Scientist: The target is the beta subunit of electron transfer flavoprotein from Bacillaceae, and the binder is a 71-residue minibinder.

The target sequence is: MNMIVLLSRTVSPEEELKVENGQISMNESSYIINPPDCIALEEALQLKELYGGTITVLMVGPHTGEKQLRTALAMGADKAVLMDIGDEKSNSSLVAKIIGAYISSLDYDLILAGDFSTDGATGQVGPRVATILNIPYLTNTIKIEQEKNKVSITRRSEFDVETYEGQFPLLVTIPQSLHVPRLVSIAGVIKAKKKEIDFNFVNSEKKSFEYAQNYSYAPLERTKHMIQGDNSTKVAHLAKIIKQELP

The starting binder is: GLREITMQEFMNEIRAQLENPELMNKVDFVHEGDEYHVEPASPYHEPSTDDDKKDQVEYLKNLLAELEAQQ

The predicted pose of the binder on its target:
Amino acid sequence: MNMIVLLSRTVSPEEELKVENGQISMNESSYIINPPDCIALEEALQLKELYGGTITVLMVGPHTGEKQLRTALAMGADKAVLMDIGDEKSNSSLVAKIIGAYISSLDYDLILAGDFSTDGATGQVGPRVATILNIPYLTNTIKIEQEKNKVSITRRSEFDVETYEGQFPLLVTIPQSLHVPRLVSIAGVIKAKKKEIDFNFVNSEKKSFEYAQNYSYAPLERTKHMIQGDNSTKVAHLAKIIKQELP
Amino acid sequence: GLREITMQEFMNEIRAQLENPELMNKVDFVHEGDEYHVEPASPYHEPSTDDDKKDQVEYLKNLLAELEAQQ
């Protein structure tokens, strides 16, 4: 199972704010992985334990986002990619366009994202990315089951628990309440320090997003696998809805 | 699952691992804030290389010295 987890970063709620020259300033040490996205990563880690595969974590942000990607690698992610936008301010629409452009050339089974925006805005990066990629998505996903080439997704709606059957590729959003994310071990930190992060600079003012690819150094890299995730993932199938009575 | 232990129990486990390098791959050390945990090593993680093991020994030595200084 080839999984991609969309990560963002946020300021730790315990961080002390500073006011300098009438402006609020932030320390880079104050940033953490956005907590809902950490839950999505925990789901991906559990799926890897059950079904095998790879986890690539993907973040759009400044180069200093490397720290949060190292944390994700220390939790057990296999690969990390930073789409470097420099000091540019971002929004969910821009972030989704950057992610969609990058992922569109890849071969993947499942994209996982956090289910909630911390600012309470209606925009969510995950569903926007799925729309750009023209793939199905399911929100508030509480269970993912794989059998060969088929996937069963269980989600919680406002009134019901619903089960859908389909095929990869698809995107899911994971509710923040689903998991307690694993703590990072010392062994995990040591391994993560030696993993390469793929840095790609993005010029957001272009209509087609171009990036300068930094080749990741991999000690055992031998075969570059060409991922064809463009048109061959057009699988039209009907999701079956199994409505369950609420307990 | 995670088993929280005292700082002294954590330090004693570090000493045991440093004295018996053969045990280094059997447990994971977790230190977050003032919480101390020792867990069985996950079978799903990548195997540690010889360089990883050397770096872990050095890390654990430095951590033990730091914790001993707090006593």

Where does the binder sit?

Colleague: Mainly along a target loop and the helix after it, from Leu183 to Lys194. The binder's first strand meets the loop and the backbone of target Ile186, while its third helix covers target Ile186 and Ile190 and brings acidic side chains to Lys194. All the structures here, and all the gains, losses and ties, are computed estimates rather than measurements.

Scientist: In the first round, does replacing binder His37 with Tyr weaken the interaction?

Colleague: No, the interaction is predicted to tighten. This position on the second strand only grazes target Leu183 with either ring. Tyrosine may be a better neighbour for a hydrophobic leucine, but the contacts show no clear cause. The Tyr37 variant becomes the best design so far, and each round builds on whichever design holds that place.

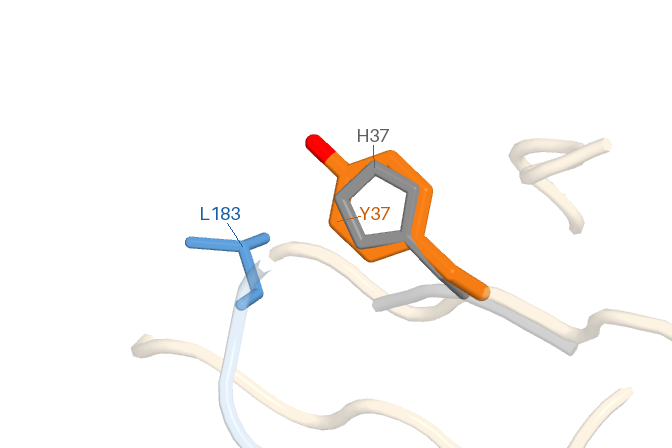
Binder His37 to Tyr beside target Leu183, with the old side chain gray, the new one orange and the target blue. Each close-up shows one of several predicted models, with close polar atoms joined by dashes; only those that persist from model to model count as bonds in the text.

Scientist: After binder Tyr59 to Phe, does binding go down?

Colleague: Yes, predicted binding goes down, so Tyr59 stays. Either ring on the third helix rests against target Ile186 and Ile190, but with phenylalanine, binder Asp28 loses its contact with target Ala187, and binder Leu60 comes away from target Ile186. The cost may lie in those neighbouring shifts.

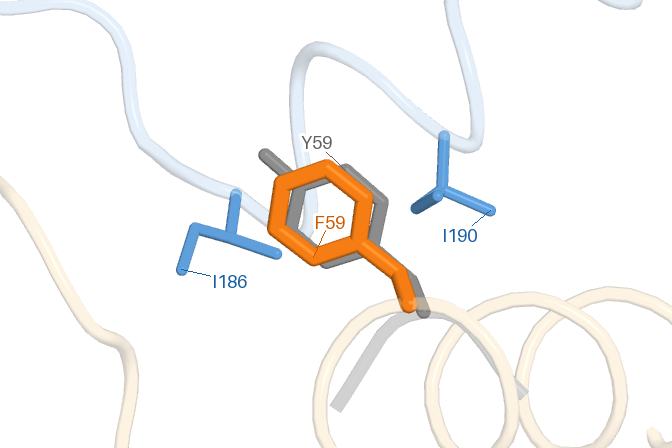
Binder Tyr59 to Phe, with target Ile186 and Ile190.

Scientist: Should I expect binder Phe29 to Leu to boost binding?

Colleague: Yes, a boost is predicted, and Leu29 is carried forward. This first-strand residue keeps its backbone hydrogen bond to target Ile186, although it stops packing against that residue. Binder Tyr37 now settles against target Leu183, and binder Gln56 against target Ala187. Meanwhile binder Asp28 gives up its hydrogen bonds to target Ser185 and Ala187, along with its packing on the alanine. The smaller side chain may let the surrounding surfaces fit together better.

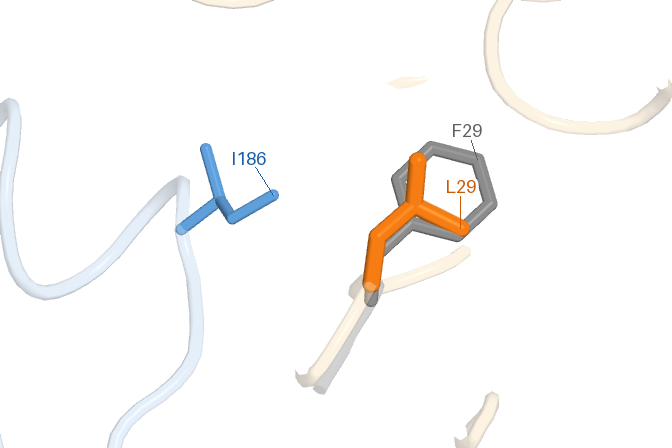
Binder Phe29 to Leu, with target Ile186.

Scientist: Is binder Asp55 to Asn something I'd regret ordering, binding-wise?

Colleague: Not really; computed binding is about unchanged. The neutral amide on the third helix loses the salt bridge to target Lys194 and only brushes Ile190. The backbone hydrogen bond between binder Asp51 and that lysine also goes, so these links appear dispensable here. With nothing gained, Asp55 stays.

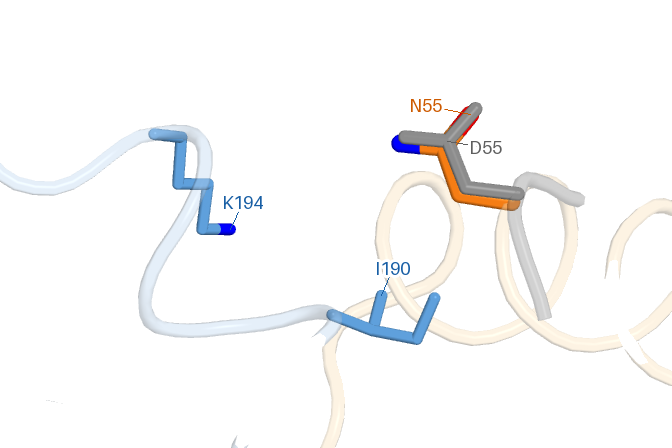
Binder Asp55 to Asn, with target Ile190 and Lys194.

Scientist: Would binder Leu29 to Thr make a stronger or a weaker candidate?

Colleague: Weaker, the predictions suggest, so Leu29 remains. The backbone hydrogen bond to target Ile186 survives, leaving no lost contact to blame. Threonine is shorter and more polar, and may support this part of the strand less well than leucine does.

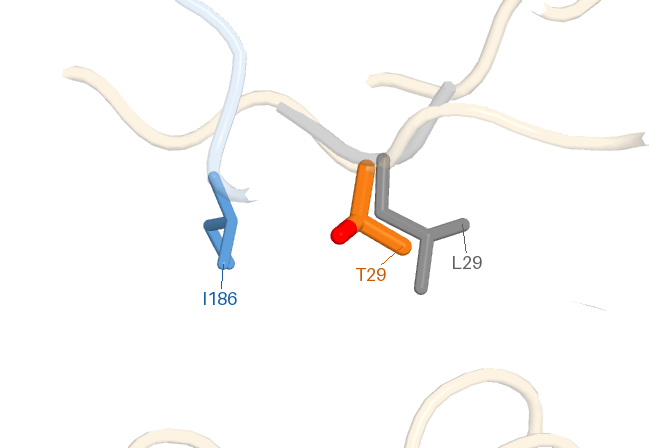
Binder Leu29 to Thr, with target Ile186.

Scientist: With Gln56 to Met, does the binder still hold onto the target as well as before?

Colleague: No, it is predicted to hold on less well, and Gln56 is kept. Both side chains reach from the third helix to target Ile186, Ala187 and Ile190, so the contacts leave the drop unexplained. A hydrophobic patch does not automatically reward a more hydrophobic partner.

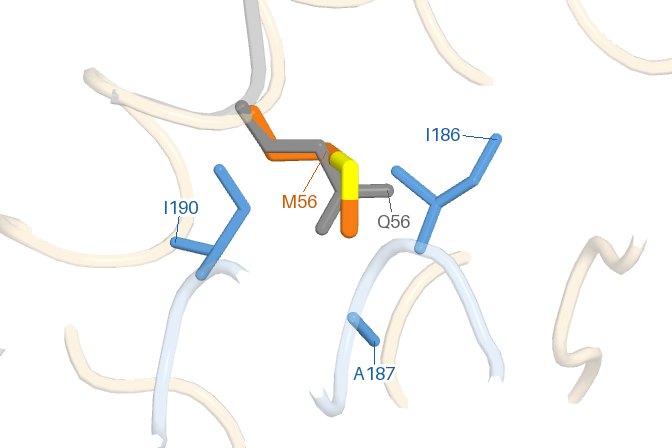
Binder Gln56 to Met, with target Ile186, Ala187 and Ile190.

Scientist: Does binder Tyr59 to Val weaken the interaction?

Colleague: No, the modelled interaction is essentially unaffected. Valine hardly reaches target Ile186 and Ile190, where tyrosine lies against both. Since valine is tolerated and phenylalanine is not, neither the amount of packing nor the hydroxyl alone explains this position. The best design so far keeps Tyr59.

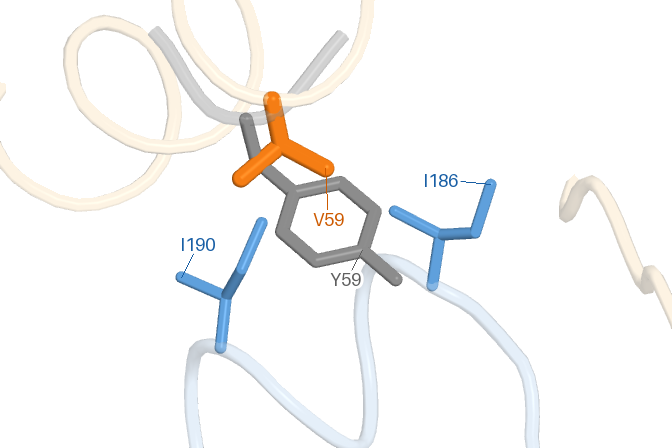
Binder Tyr59 to Val, with target Ile186 and Ile190.

Scientist: Does binding drop after binder Asp28 to His?

Colleague: No, it stays level in the predictions. On the first strand, histidine keeps aspartate's contact with target Ser185 and also leans on Ala187. Touching more of the target brings no evident advantage here, and Asp28 stays.

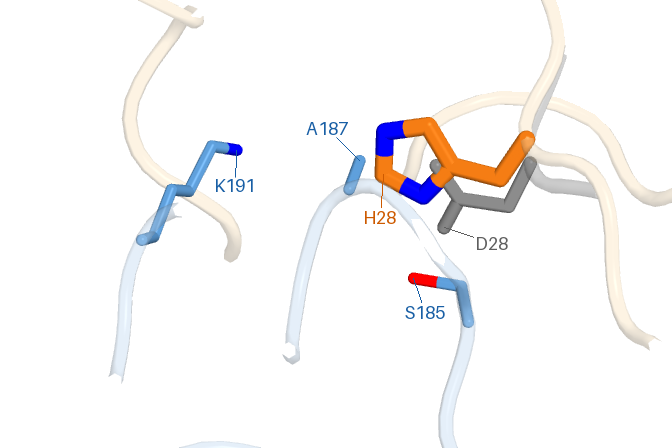
Binder Asp28 to His, with target Ser185, Ala187 and Lys191.

Scientist: Should I expect a boost from binder Leu60 to Val?

Colleague: No, expect a decline. Valine still meets target Ile186 from the third helix, but binder Gln56 loses its contact with target Ala187. Valine is shorter and branches close to the backbone, which suits helices less well, so it may alter how this helix sits. Leu60 is retained.

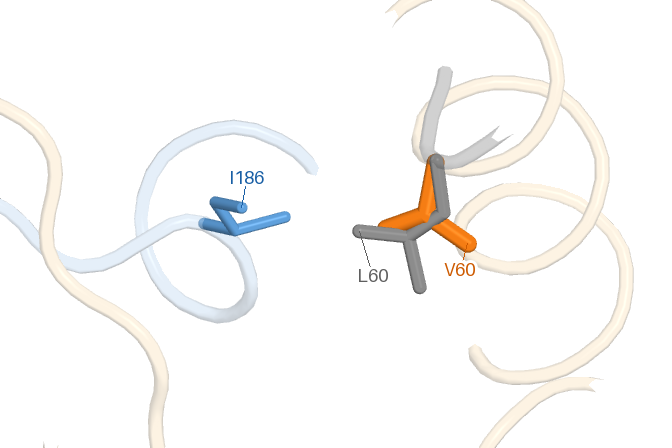
Binder Leu60 to Val, with target Ile186.

Scientist: Would I regret ordering binder Arg3 to Lys?

Colleague: Not really; predicted binding is much the same. Neither residue makes a lasting contact with the target from this loop, and the replacement preserves the positive charge, which fits the lack of effect. Arg3 stays.

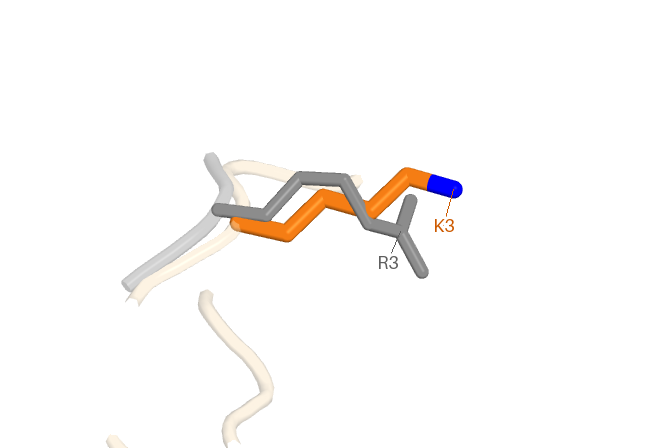
Binder Arg3 to Lys, with no target residue near enough to be drawn.

Scientist: Would the binder with His45 to Arg be a stronger or a weaker candidate?

Colleague: Stronger, according to the predictions. Histidine in this loop skims target Lys48, Met75, Gly76 and Arg182, whereas arginine lightly touches target Ala187 and Lys191. Target Lys191 gains a backbone hydrogen bond with binder Pro47 and a salt bridge with binder Asp52, although binder Gln56 slips off target Ala187. The benefit is plausibly indirect, with the loop settling so that other residues can engage the lysine. Arg45 joins the best design so far.

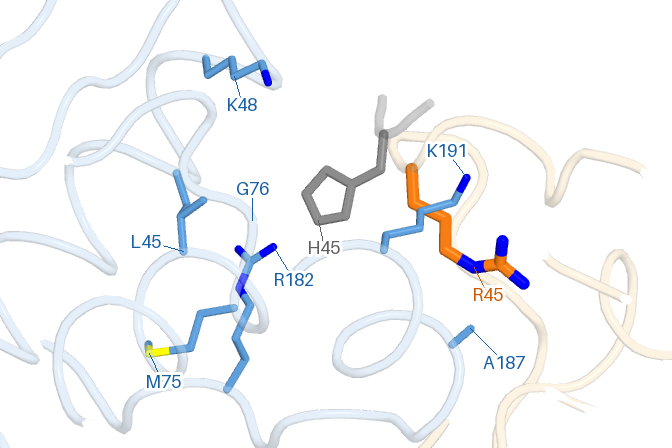
Binder His45 to Arg, with target residues including Lys48, Met75, Gly76, Arg182, Ala187 and Lys191.

Scientist: Does the binder hold on as well as before with Asp28 to Glu?

Colleague: No, its computed hold is weaker. The longer acid keeps the contact with target Ser185 and adds a hydrogen bond to it. Binder Arg45 also bonds to that serine, and binder Gln56 regains target Ala187. However, target Lys191 loses its links to binder Pro47 and Asp52, which suggests that those matter more than the additions. Asp28 remains.

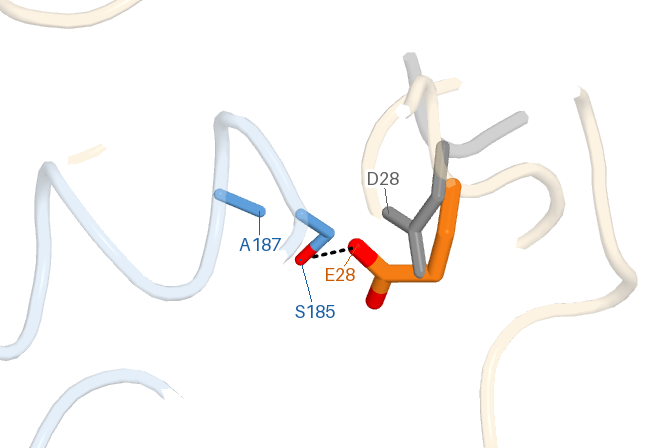
Binder Asp28 to Glu, with target Ser185 and Ala187.

Scientist: Does binder Leu29 to Tyr weaken the interaction?

Colleague: Yes, it weakens the predicted interaction greatly, so Leu29 stays. The backbone hydrogen bond to target Ile186 persists, while binder Arg45 presses against target Ala187 and comes near the similarly charged Lys191. Those shifts hardly account for so large a loss. A bulky ring with a polar tip may simply fit badly where leucine sits.

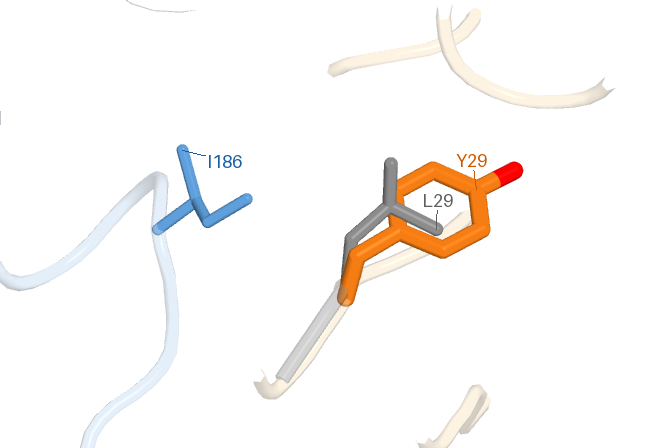
Binder Leu29 to Tyr, with target Ile186.

Scientist: After binder Asp51 to Asn, does binding go down?

Colleague: No, it is expected to stay level. This third-helix residue bonds to target Lys194 through its backbone, and asparagine does the same. That probably explains why the side chain's charge matters little. Asp51 is kept.

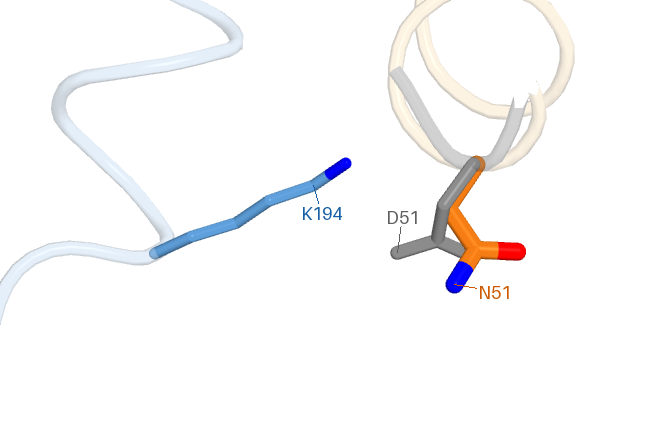
Binder Asp51 to Asn, with target Lys194.

Scientist: Should I expect binder Leu29 to Lys to boost binding?

Colleague: No, expect a steep decline. With leucine, the backbone bonds to target Ile186; with lysine, the binder cannot be placed reliably on the target, so its contacts are unknown. A charge is probably hard to accommodate at a position that seems to prefer a medium-sized hydrophobic side chain. Leu29 stays.

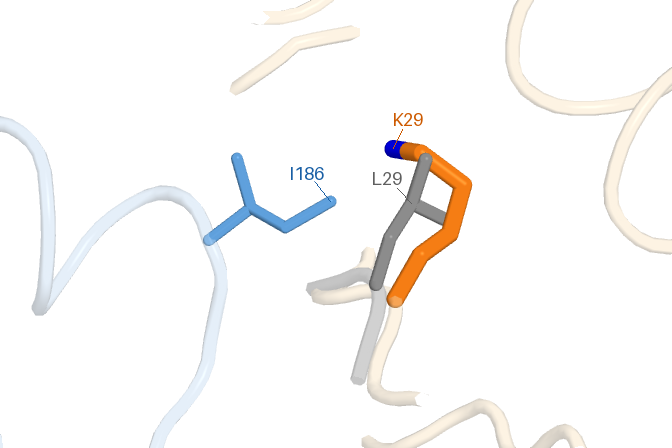
Binder Leu29 to Lys, laid onto the earlier design's pose, with target Ile186.

Scientist: Is binder Leu63 to Tyr a replacement I'd regret ordering?

Colleague: Not really; modelled binding hardly moves. Leucine on the third helix just reaches target Ile186, and tyrosine has no consistent contact. Elsewhere, binder His31 comes to rest on target Ile186, and binder Arg45 approaches the positive charge of target Lys191. The position seems peripheral, and Leu63 remains.

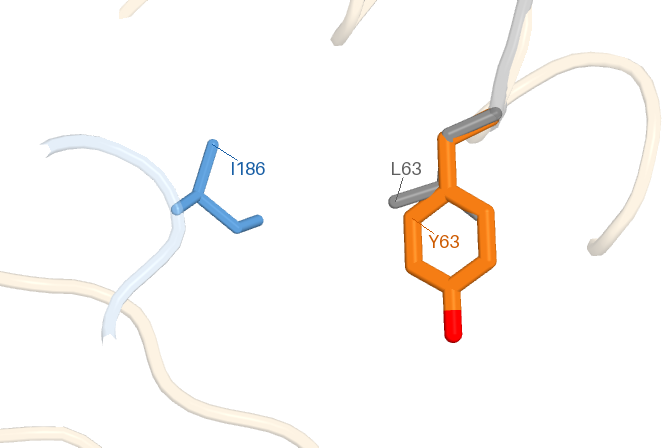
Binder Leu63 to Tyr, with target Ile186.

Scientist: Would binder Tyr44 to Gln give a stronger or a weaker candidate?

Colleague: Weaker, by the computed estimate, so Tyr44 is retained. Both loop residues lie against target Glu49, but the ring may offer a broader, more rigid surface. Binder Arg45 again nears target Lys191, though that also happens in a neutral variant and is unlikely to be the whole cause.

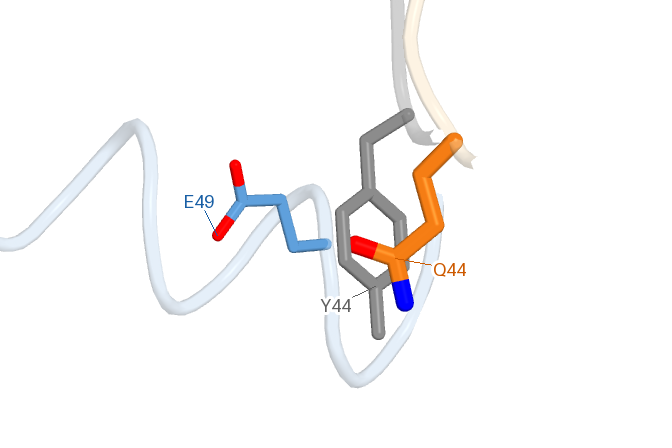
Binder Tyr44 to Gln, with target Glu49.

Scientist: With Asp52 to Glu, does the binder still hold on as well?

Colleague: Yes, about as well in the predictions. Aspartate on the third helix forms salt bridges with target Lys191 and Lys194. Glutamate keeps the bridge to Lys191 and instead packs against target Ile190 and Lys194. Binder Asp51 loses its backbone bond to target Lys194, and binder Arg45 draws near target Lys191. The new packing may offset the losses, and Asp52 stays.

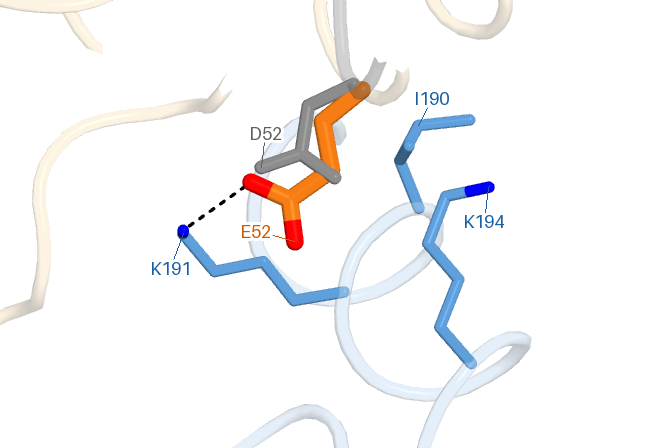
Binder Asp52 to Glu, with target Ile190, Lys191 and Lys194.

Scientist: Which design comes out best overall?

Colleague: The one combining His37 to Tyr, Phe29 to Leu and His45 to Arg. It is predicted to bind far better than the starting design, and its interface is modelled with confidence.

Its sequence is: GLREITMQEFMNEIRAQLENPELMNKVDLVHEGDEYYVEPASPYREPSTDDDKKDQVEYLKNLLAELEAQQ

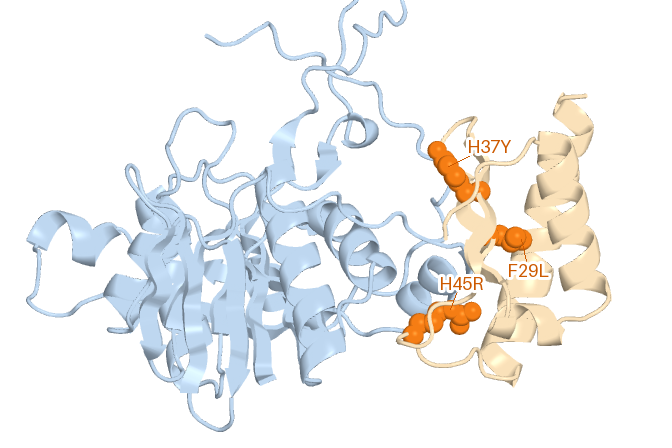
The whole final complex, with the target pale blue, the binder pale orange and the side chains that differ from the start as orange spheres.

Scientist: What does this target want from a binder?

Colleague: The predictions favor a strand that bonds to the backbone of target Ile186, with leucine at binder position 29. Phenylalanine and threonine do worse there, and tyrosine and lysine far worse. Nearby, binder Leu2, Val30 and Tyr37 offer hydrophobic surface to target Leu183, while the binder's third helix covers the target's isoleucines with Gln56, Tyr59 and Leu60. Against target Glu49, they prefer the ring of binder Tyr44 to glutamine.

They also favor engaging target Lys191 through the backbone of binder Pro47 and an acid at binder position 52, an arrangement that appears with Arg45. Individual salt bridges to target Lys194 seem less important. Other binder replacements to avoid are Asp28 to Glu, Gln56 to Met, Tyr59 to Phe and Leu60 to Val: each looks mild and keeps its own target contacts, yet lowers predicted binding.